The target is a sensor of an ECF-type sigma factor from Bacteroidota.

Target sequence: MKKTLIFGLLLSTAAVIAQPKMGDRAELEKKKEKIEAIKMAYLTDELEFTVAESQAFWPVYNELQNKEQELREQQRTSLKKLSGDEPSGKEVEKMLYSFADTHIAIEELRKSYLDDFIEVIGAKKTAQLLRAEKEFGRRMMERMTGTDRPRDRGHGPGPNGGRPMR

Starting minibinder sequence: DDDDDEIIKLFRLLKILKRFIKRFKRKIKEGGPSDEDIEILKFLIERFIYIAERVFHYFNIDFDDDDVEEFIRKF

Folding the sequences together gives this model.
């Protein structure tokens, strides 16, 4: 069976899944709260926040996160209005620009917050934040795919790492 | 609310796809994997990761298309 047929059959099966119930939405909200807590603990530990840094950082970070979510929600809502199952060529063209426009808007939003982050945690920890976010995403994907491995104890200061900043 | 319902459906799809991938891996391991079997497996995993990326965005987990390509290369 060809790759396209296998994937298409799986998507067709999902399309007949019954509408989510209230219990499903409550479980989703609980999962969202749990992931937010895990991410908060991860970033705090990884960036070694002081109490002062933590108090100043989280309001800024949460504001950015909420604005990113708003942009993604606007994109999803806009795309739903275009078509159902078989979009026209013109609608597909609009979808392509919408994805690109949303990506640009999110990167511009992140850039617009750099000064705020640098003010509250400094440039070094702001750069570490960007790396820590990518590492967190990679770790979460490894857990979801079942490919996570124990960490290698061999990493330490490398040529790029140099001395930890104090 | 409609976004919540979509994410729930995507989680259901990811569970089904993960189970299918696991069964496929077991089947080709028993028969000795061919190059074609490995390519099919990579395609299935690639589709799983792209769907998971959409779920990650709902949870504010930073994992974009570049991360997907890098993850797949390492797989």

All structures and outcomes here are computed predictions, with no experiment behind them.

Problem: What do the binder substitutions Asp4Gln/Asp62Arg do to the starting design?

Solution: Predicted affinity rises, and this variant becomes the running best. In the loop after the binder's second helix, Asp62 pairs with target Arg110 and Lys134 but sits near the like charge of Glu133. Arginine trades those salt bridges for one with Glu133. In the first helix, Gln4 still touches target Leu28 and adds a hydrogen bond to Glu29. Either substitution could account for the gain.

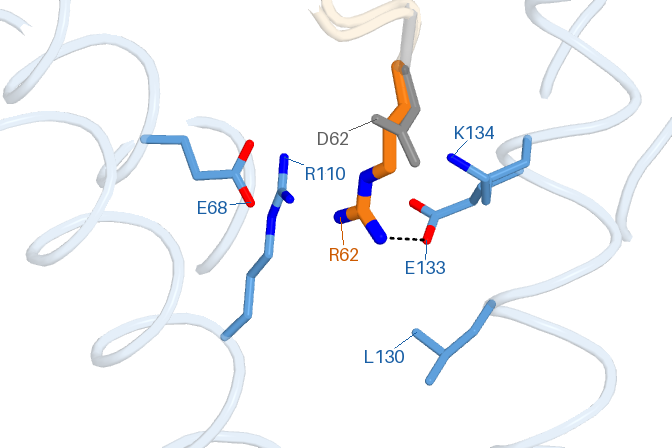
Asp62Arg, with the old side chain in gray, the new one in orange, and target residues including Arg110, Glu133 and Lys134 in blue. These views use one predicted model apiece and draw its polar contacts as dashes; some don't hold up in repeat predictions, and the text doesn't count them.

Problem: How does the binder's second helix respond to Glu36Tyr/Ala52Pro?

Solution: The modelled interface deteriorates sharply, and no reliable binding pose emerges. Binder Glu36 has no steady target partner, while Ala52 rests against target Met141. Proline lacks the backbone hydrogen-bond donor a helix needs, so it may distort this surface, though its effect is not isolated.

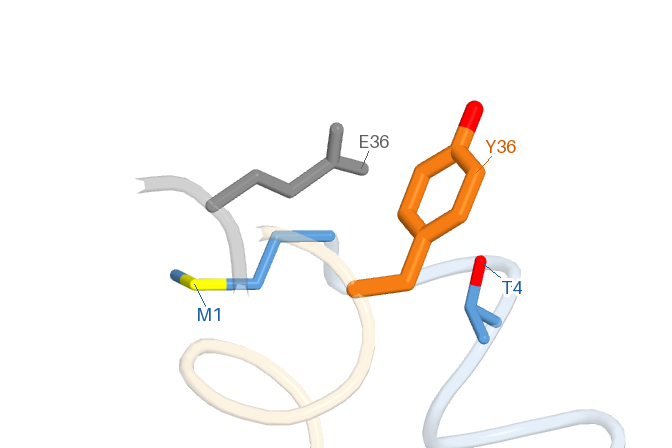
Glu36Tyr, laid onto the earlier design's pose, with target Met1 and Thr4.

Problem: What follows from Phe43Tyr/Ile61Met/Glu70Gln in the binder?

Solution: Predicted affinity falls steeply, so the running best stands. Tyr43 in the second helix picks up target Lys3 and Phe7, and position 70 in the third still has no steady partner. In the loop, Met61 meets target Ile35, Phe136 and Met140, just as isoleucine does. The contacts do not explain the loss.

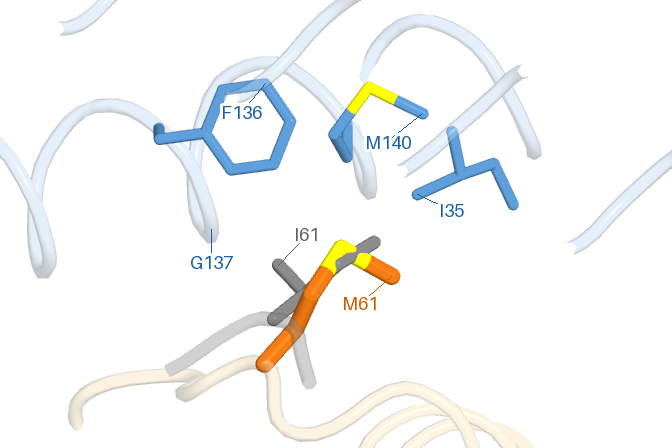
Ile61Met beside target Ile35, Phe136 and Met140.

Problem: What happens when Glu39Leu/Glu70Ser removes acids from the binder's second and third helices?

Solution: The step is computed to be unfavorable and is dropped. Neither position holds a steady target contact before or after. Elsewhere, binder Asp37 gains a salt bridge to target Lys2, while binder Phe75 loses target Thr147. The effect may be indirect, perhaps through serine's weaker preference for helices.

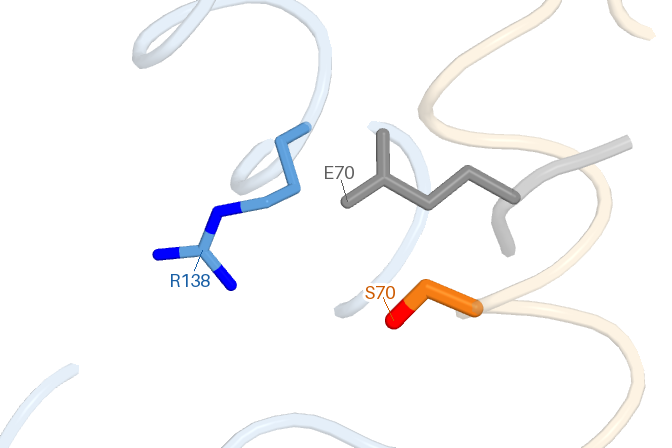
Glu70Ser with target Arg138.

Problem: How does the binder fare with Asp5Arg/Lys18Arg/Phe48Met?

Solution: Predicted affinity falls a long way, and none of these is kept. In the first helix, position 5 loses its salt bridge to target Arg25, and position 18 swaps a hydrogen bond to the target's Met144 backbone for contact with Thr145 and Gly146. In the second, Phe48 covers target Met144 and Thr145, whereas methionine reaches only Thr145. Lost polar bonds and a smaller nonpolar surface may both contribute.

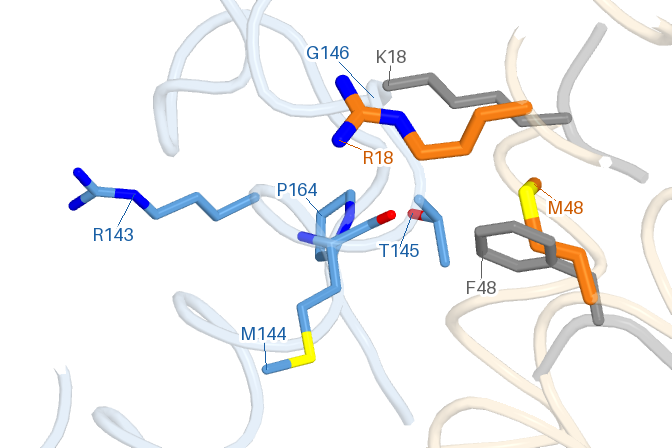
Lys18Arg/Phe48Met near target Met144, Thr145 and Gly146.

Problem: What does Asp3Gly/Ile7Glu/Arg12Glu do in the binder's first helix?

Solution: This step is computed to be strongly unfavorable, leaving the running best in place. Gly3 gives up a salt bridge to target Arg76, and Glu7 only grazes target Leu28, where isoleucine offers a nonpolar partner. Glu12 loses arginine's salt bridge to target Asp24 and its hydrogen bonds to the target backbone at Val16 and Ala18. Acids seem poorly suited to both sites.

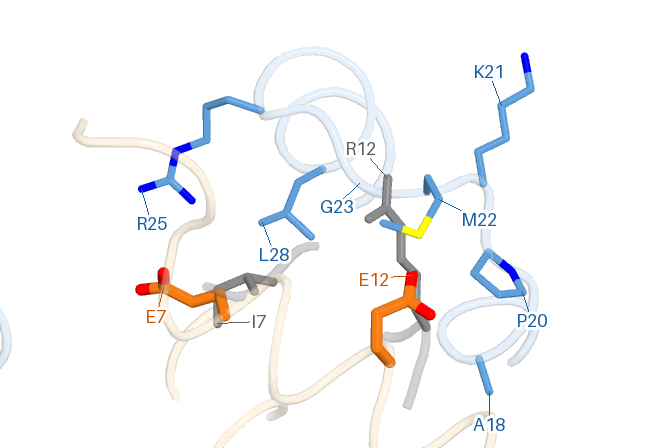
Arg12Glu/Ile7Glu with target Ala18, Pro20, Arg25 and Leu28.

Problem: Where does Asp3Gln/Phe59Gln take the binder?

Solution: The modelled interface deteriorates greatly, and the pair is discarded. Phe59, at the end of the second helix, lies against target Leu28, Lys31, Lys32 and Ile35. Polar glutamine merely brushes the last two, and the binder shifts on the target. Gln3 forms a hydrogen bond to target Glu73 but loses the Arg76 salt bridge. Removing the ring from a largely nonpolar patch is a plausible cause.

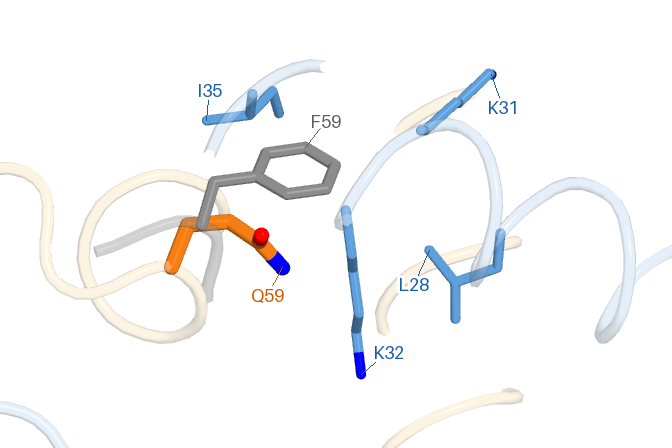
Phe59Gln with target Leu28, Lys31, Lys32 and Ile35.

Problem: What is the effect of Asp1Ser/Asp3Arg/Lys29Arg, in and just before the binder's first helix?

Solution: The modelled interface improves, and all three substitutions join the running best. Asp3 sits near the like charge of target Glu73. Arginine turns that into a salt bridge and adds a hydrogen bond to target Gln69, although it now shares the charge of nearby target Arg76. Binder Glu6 takes over the pairing with Arg76, and binder Asp2 pairs with target Lys80. Positions 1 and 29 hardly engage the target, so the rearranged charges are a likely, though unproven, explanation.

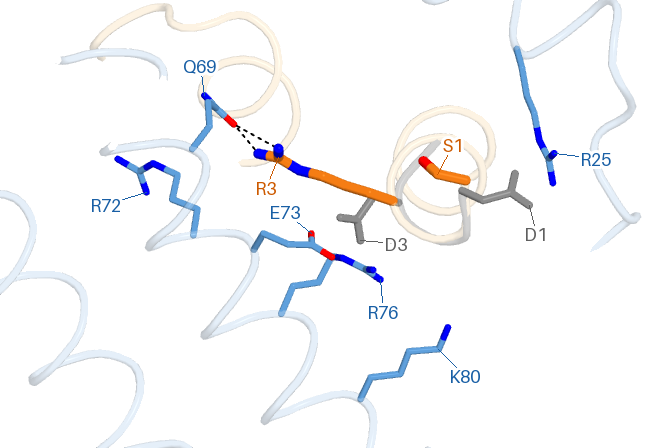
Asp3Arg/Asp1Ser with target Arg25, Gln69, Glu73, Arg76 and Lys80.

Problem: How does Lys27Phe/Arg62Lys in the binder compare with this running best?

Solution: Predicted affinity falls sharply, and the variant is set aside. Arg62 by now pairs with both Glu68 and Glu133 of the target, and lysine keeps both bridges. Phe27 in the first helix gains contact with target Lys3. Elsewhere, binder Phe48 loses target Met144, but the contacts at the substituted sites offer no clear explanation.

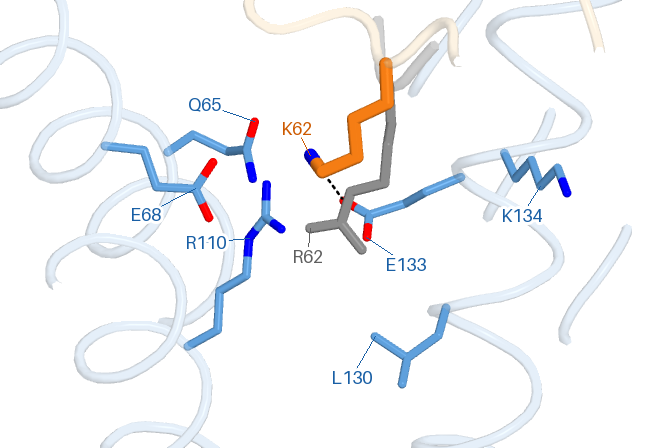
Arg62Lys among target Glu68, Arg110 and Glu133.

Problem: What comes of Leu13Pro/Lys18Arg in the binder's first helix?

Solution: The pair is computed to be highly unfavorable and is not carried forward. Pro13 makes a new contact with target Ile17, and position 18 moves its hydrogen bond from the target's Met144 backbone to that of Arg143. The binder repositions, losing its salt bridges to target Glu73 and Lys80. A proline kink could be responsible, though Arg18 may share the blame.

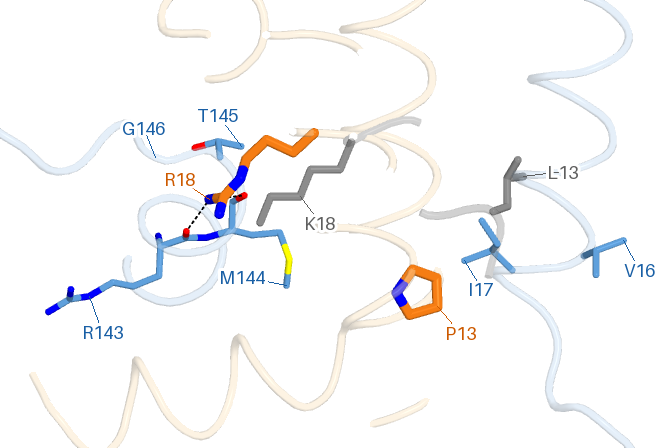
Lys18Arg/Leu13Pro with target Ile17, Arg143, Met144 and Thr145.

Problem: How does the binder take Arg3Glu/Ile16Gln/Arg62Asn?

Solution: The modelled interface deteriorates markedly, so the running best is unchanged. Glu3 puts a negative charge back beside target Glu73 and loses the bond to Gln69. Asn62 forms a hydrogen bond to target Arg110 but forfeits the bridges to Glu68 and Glu133. Gln16, in the first helix, only skims the target. The result fits a preference for positive partners at these target glutamates.

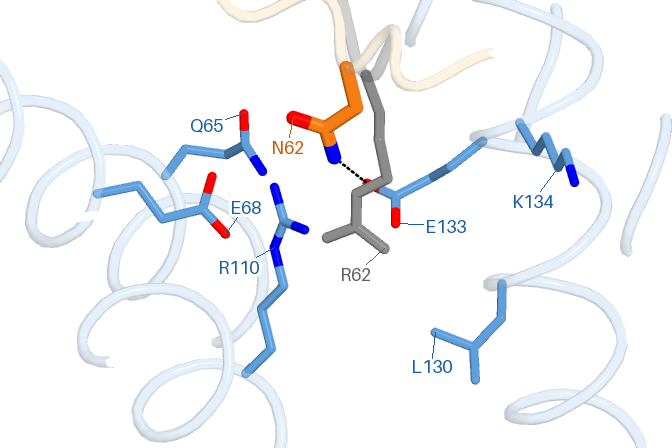
Arg62Asn with target Glu68, Arg110 and Glu133.

Problem: What about Phe48Met/Lys74Met, in the binder's second and third helices?

Solution: Predicted affinity falls heavily, and neither is retained. Met48 again touches target Thr145 but misses Met144, and neighboring binder Ile49 loses target Met141. Position 74 gives up only a glancing contact with target Arg149. Phe48Met has now appeared in two large losses, which suggests the ring matters, although neither step tests it alone.

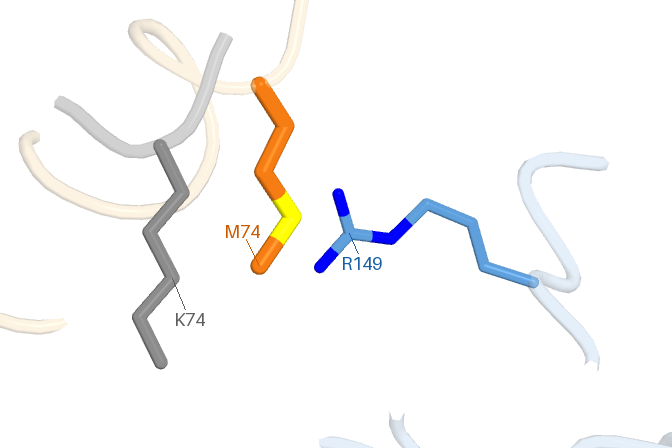
Lys74Met with target Arg149.

Problem: What happens when Phe59Tyr/Phe63Met changes two of the binder's aromatic residues?

Solution: The step is computed to be very unfavorable and is rejected. Tyr59 keeps target Lys31, Lys32 and Ile35 but loses Leu28, perhaps because the added hydroxyl changes how the ring sits. In the loop, Phe63 spans target Gly137, Arg138 and Met141, while methionine holds only Met141. A flat ring probably covers the surface left open by glycine better than a flexible chain does.

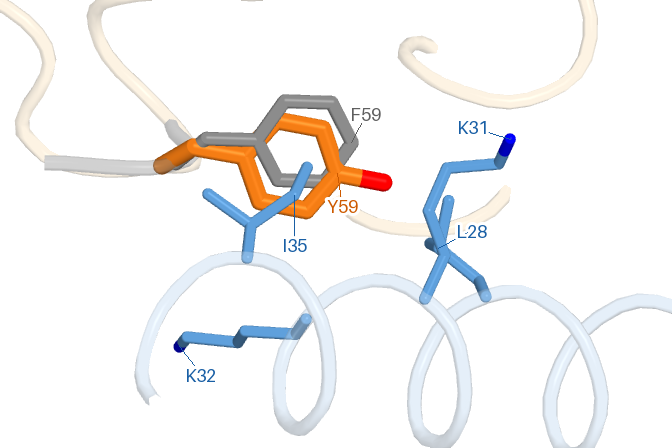
Phe59Tyr beside target Leu28, Lys31, Lys32 and Ile35.

Problem: How does Phe56Leu/Phe63Tyr affect the binder?

Solution: Predicted affinity falls, and the running best stays. Tyr63 preserves phenylalanine's contacts. The smaller Leu56, in the second helix, holds target Met141 and Met144 but no longer reaches Met140. Binder Val55 gains target Met144 while binder Ile49 loses Met141. Thinner coverage of these methionines may explain the loss, though a cost from the tyrosine cannot be excluded.

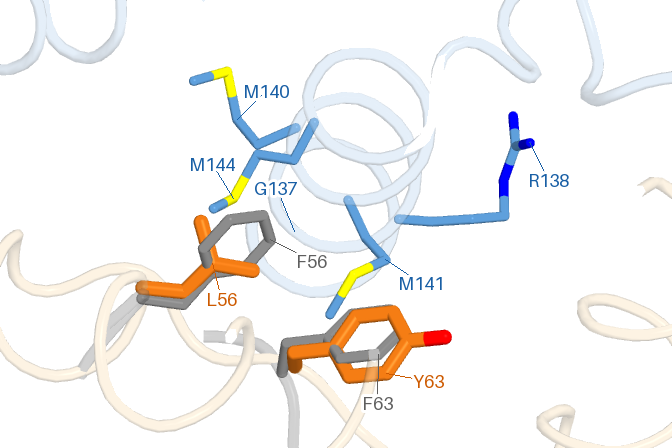
Phe56Leu/Phe63Tyr with target Gly137, Arg138, Met140, Met141 and Met144.

Problem: What does Asp2Glu/Glu6Arg/Asp67Glu do in the binder's first and third helices?

Solution: The modelled interface deteriorates severely, and the binder cannot be placed with any certainty. In the running best, these positions form salt bridges with target Lys80, Arg76 and Lys134, respectively. Arg6 would face another arginine, which is a plausible cause, but the two lengthened acids could also fit poorly.

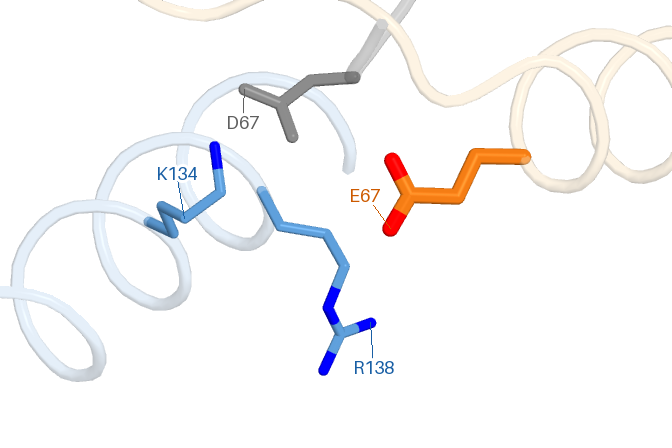
Asp67Glu, laid onto the earlier design's pose, with target Lys134 and Arg138.

The best design overall carries Asp1Ser/Asp3Arg/Asp4Gln/Lys29Arg/Asp62Arg. Its predicted affinity is far above that of the start, and its interface is modelled with confidence.

Final sequence: SDRQDEIIKLFRLLKILKRFIKRFKRKIREGGPSDEDIEILKFLIERFIYIAERVFHYFNIRFDDDDVEEFIRKF

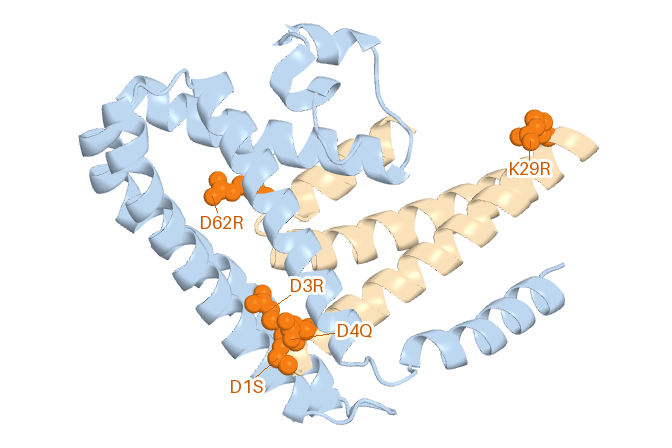
The final complex, with the target in pale blue, the binder in pale orange and side chains that differ from the start as orange spheres.

The predictions favor a binder that covers two nonpolar patches. Binder Ile7, Ile8, Phe11 and Phe59 gather around target Leu28, while binder Phe48, Ala52, Phe56, Ile61 and Phe63 line the target helix bearing Met140, Met141 and Met144. Phenylalanine appears preferable at binder positions 48, 56, 59 and 63, although every replacement comes with other substitutions.

Around these patches, the models favor matched charges. Arginines at binder positions 3, 12 and 62 meet target Glu73, Asp24 and the Glu68 and Glu133 pair, respectively. Acids at binder positions 2, 5, 6 and 67 meet target Lys80, Arg25, Arg76 and Lys134. The predictions argue against reversing these charges, putting smaller or polar side chains on the nonpolar patches, or introducing proline into the binder's helices.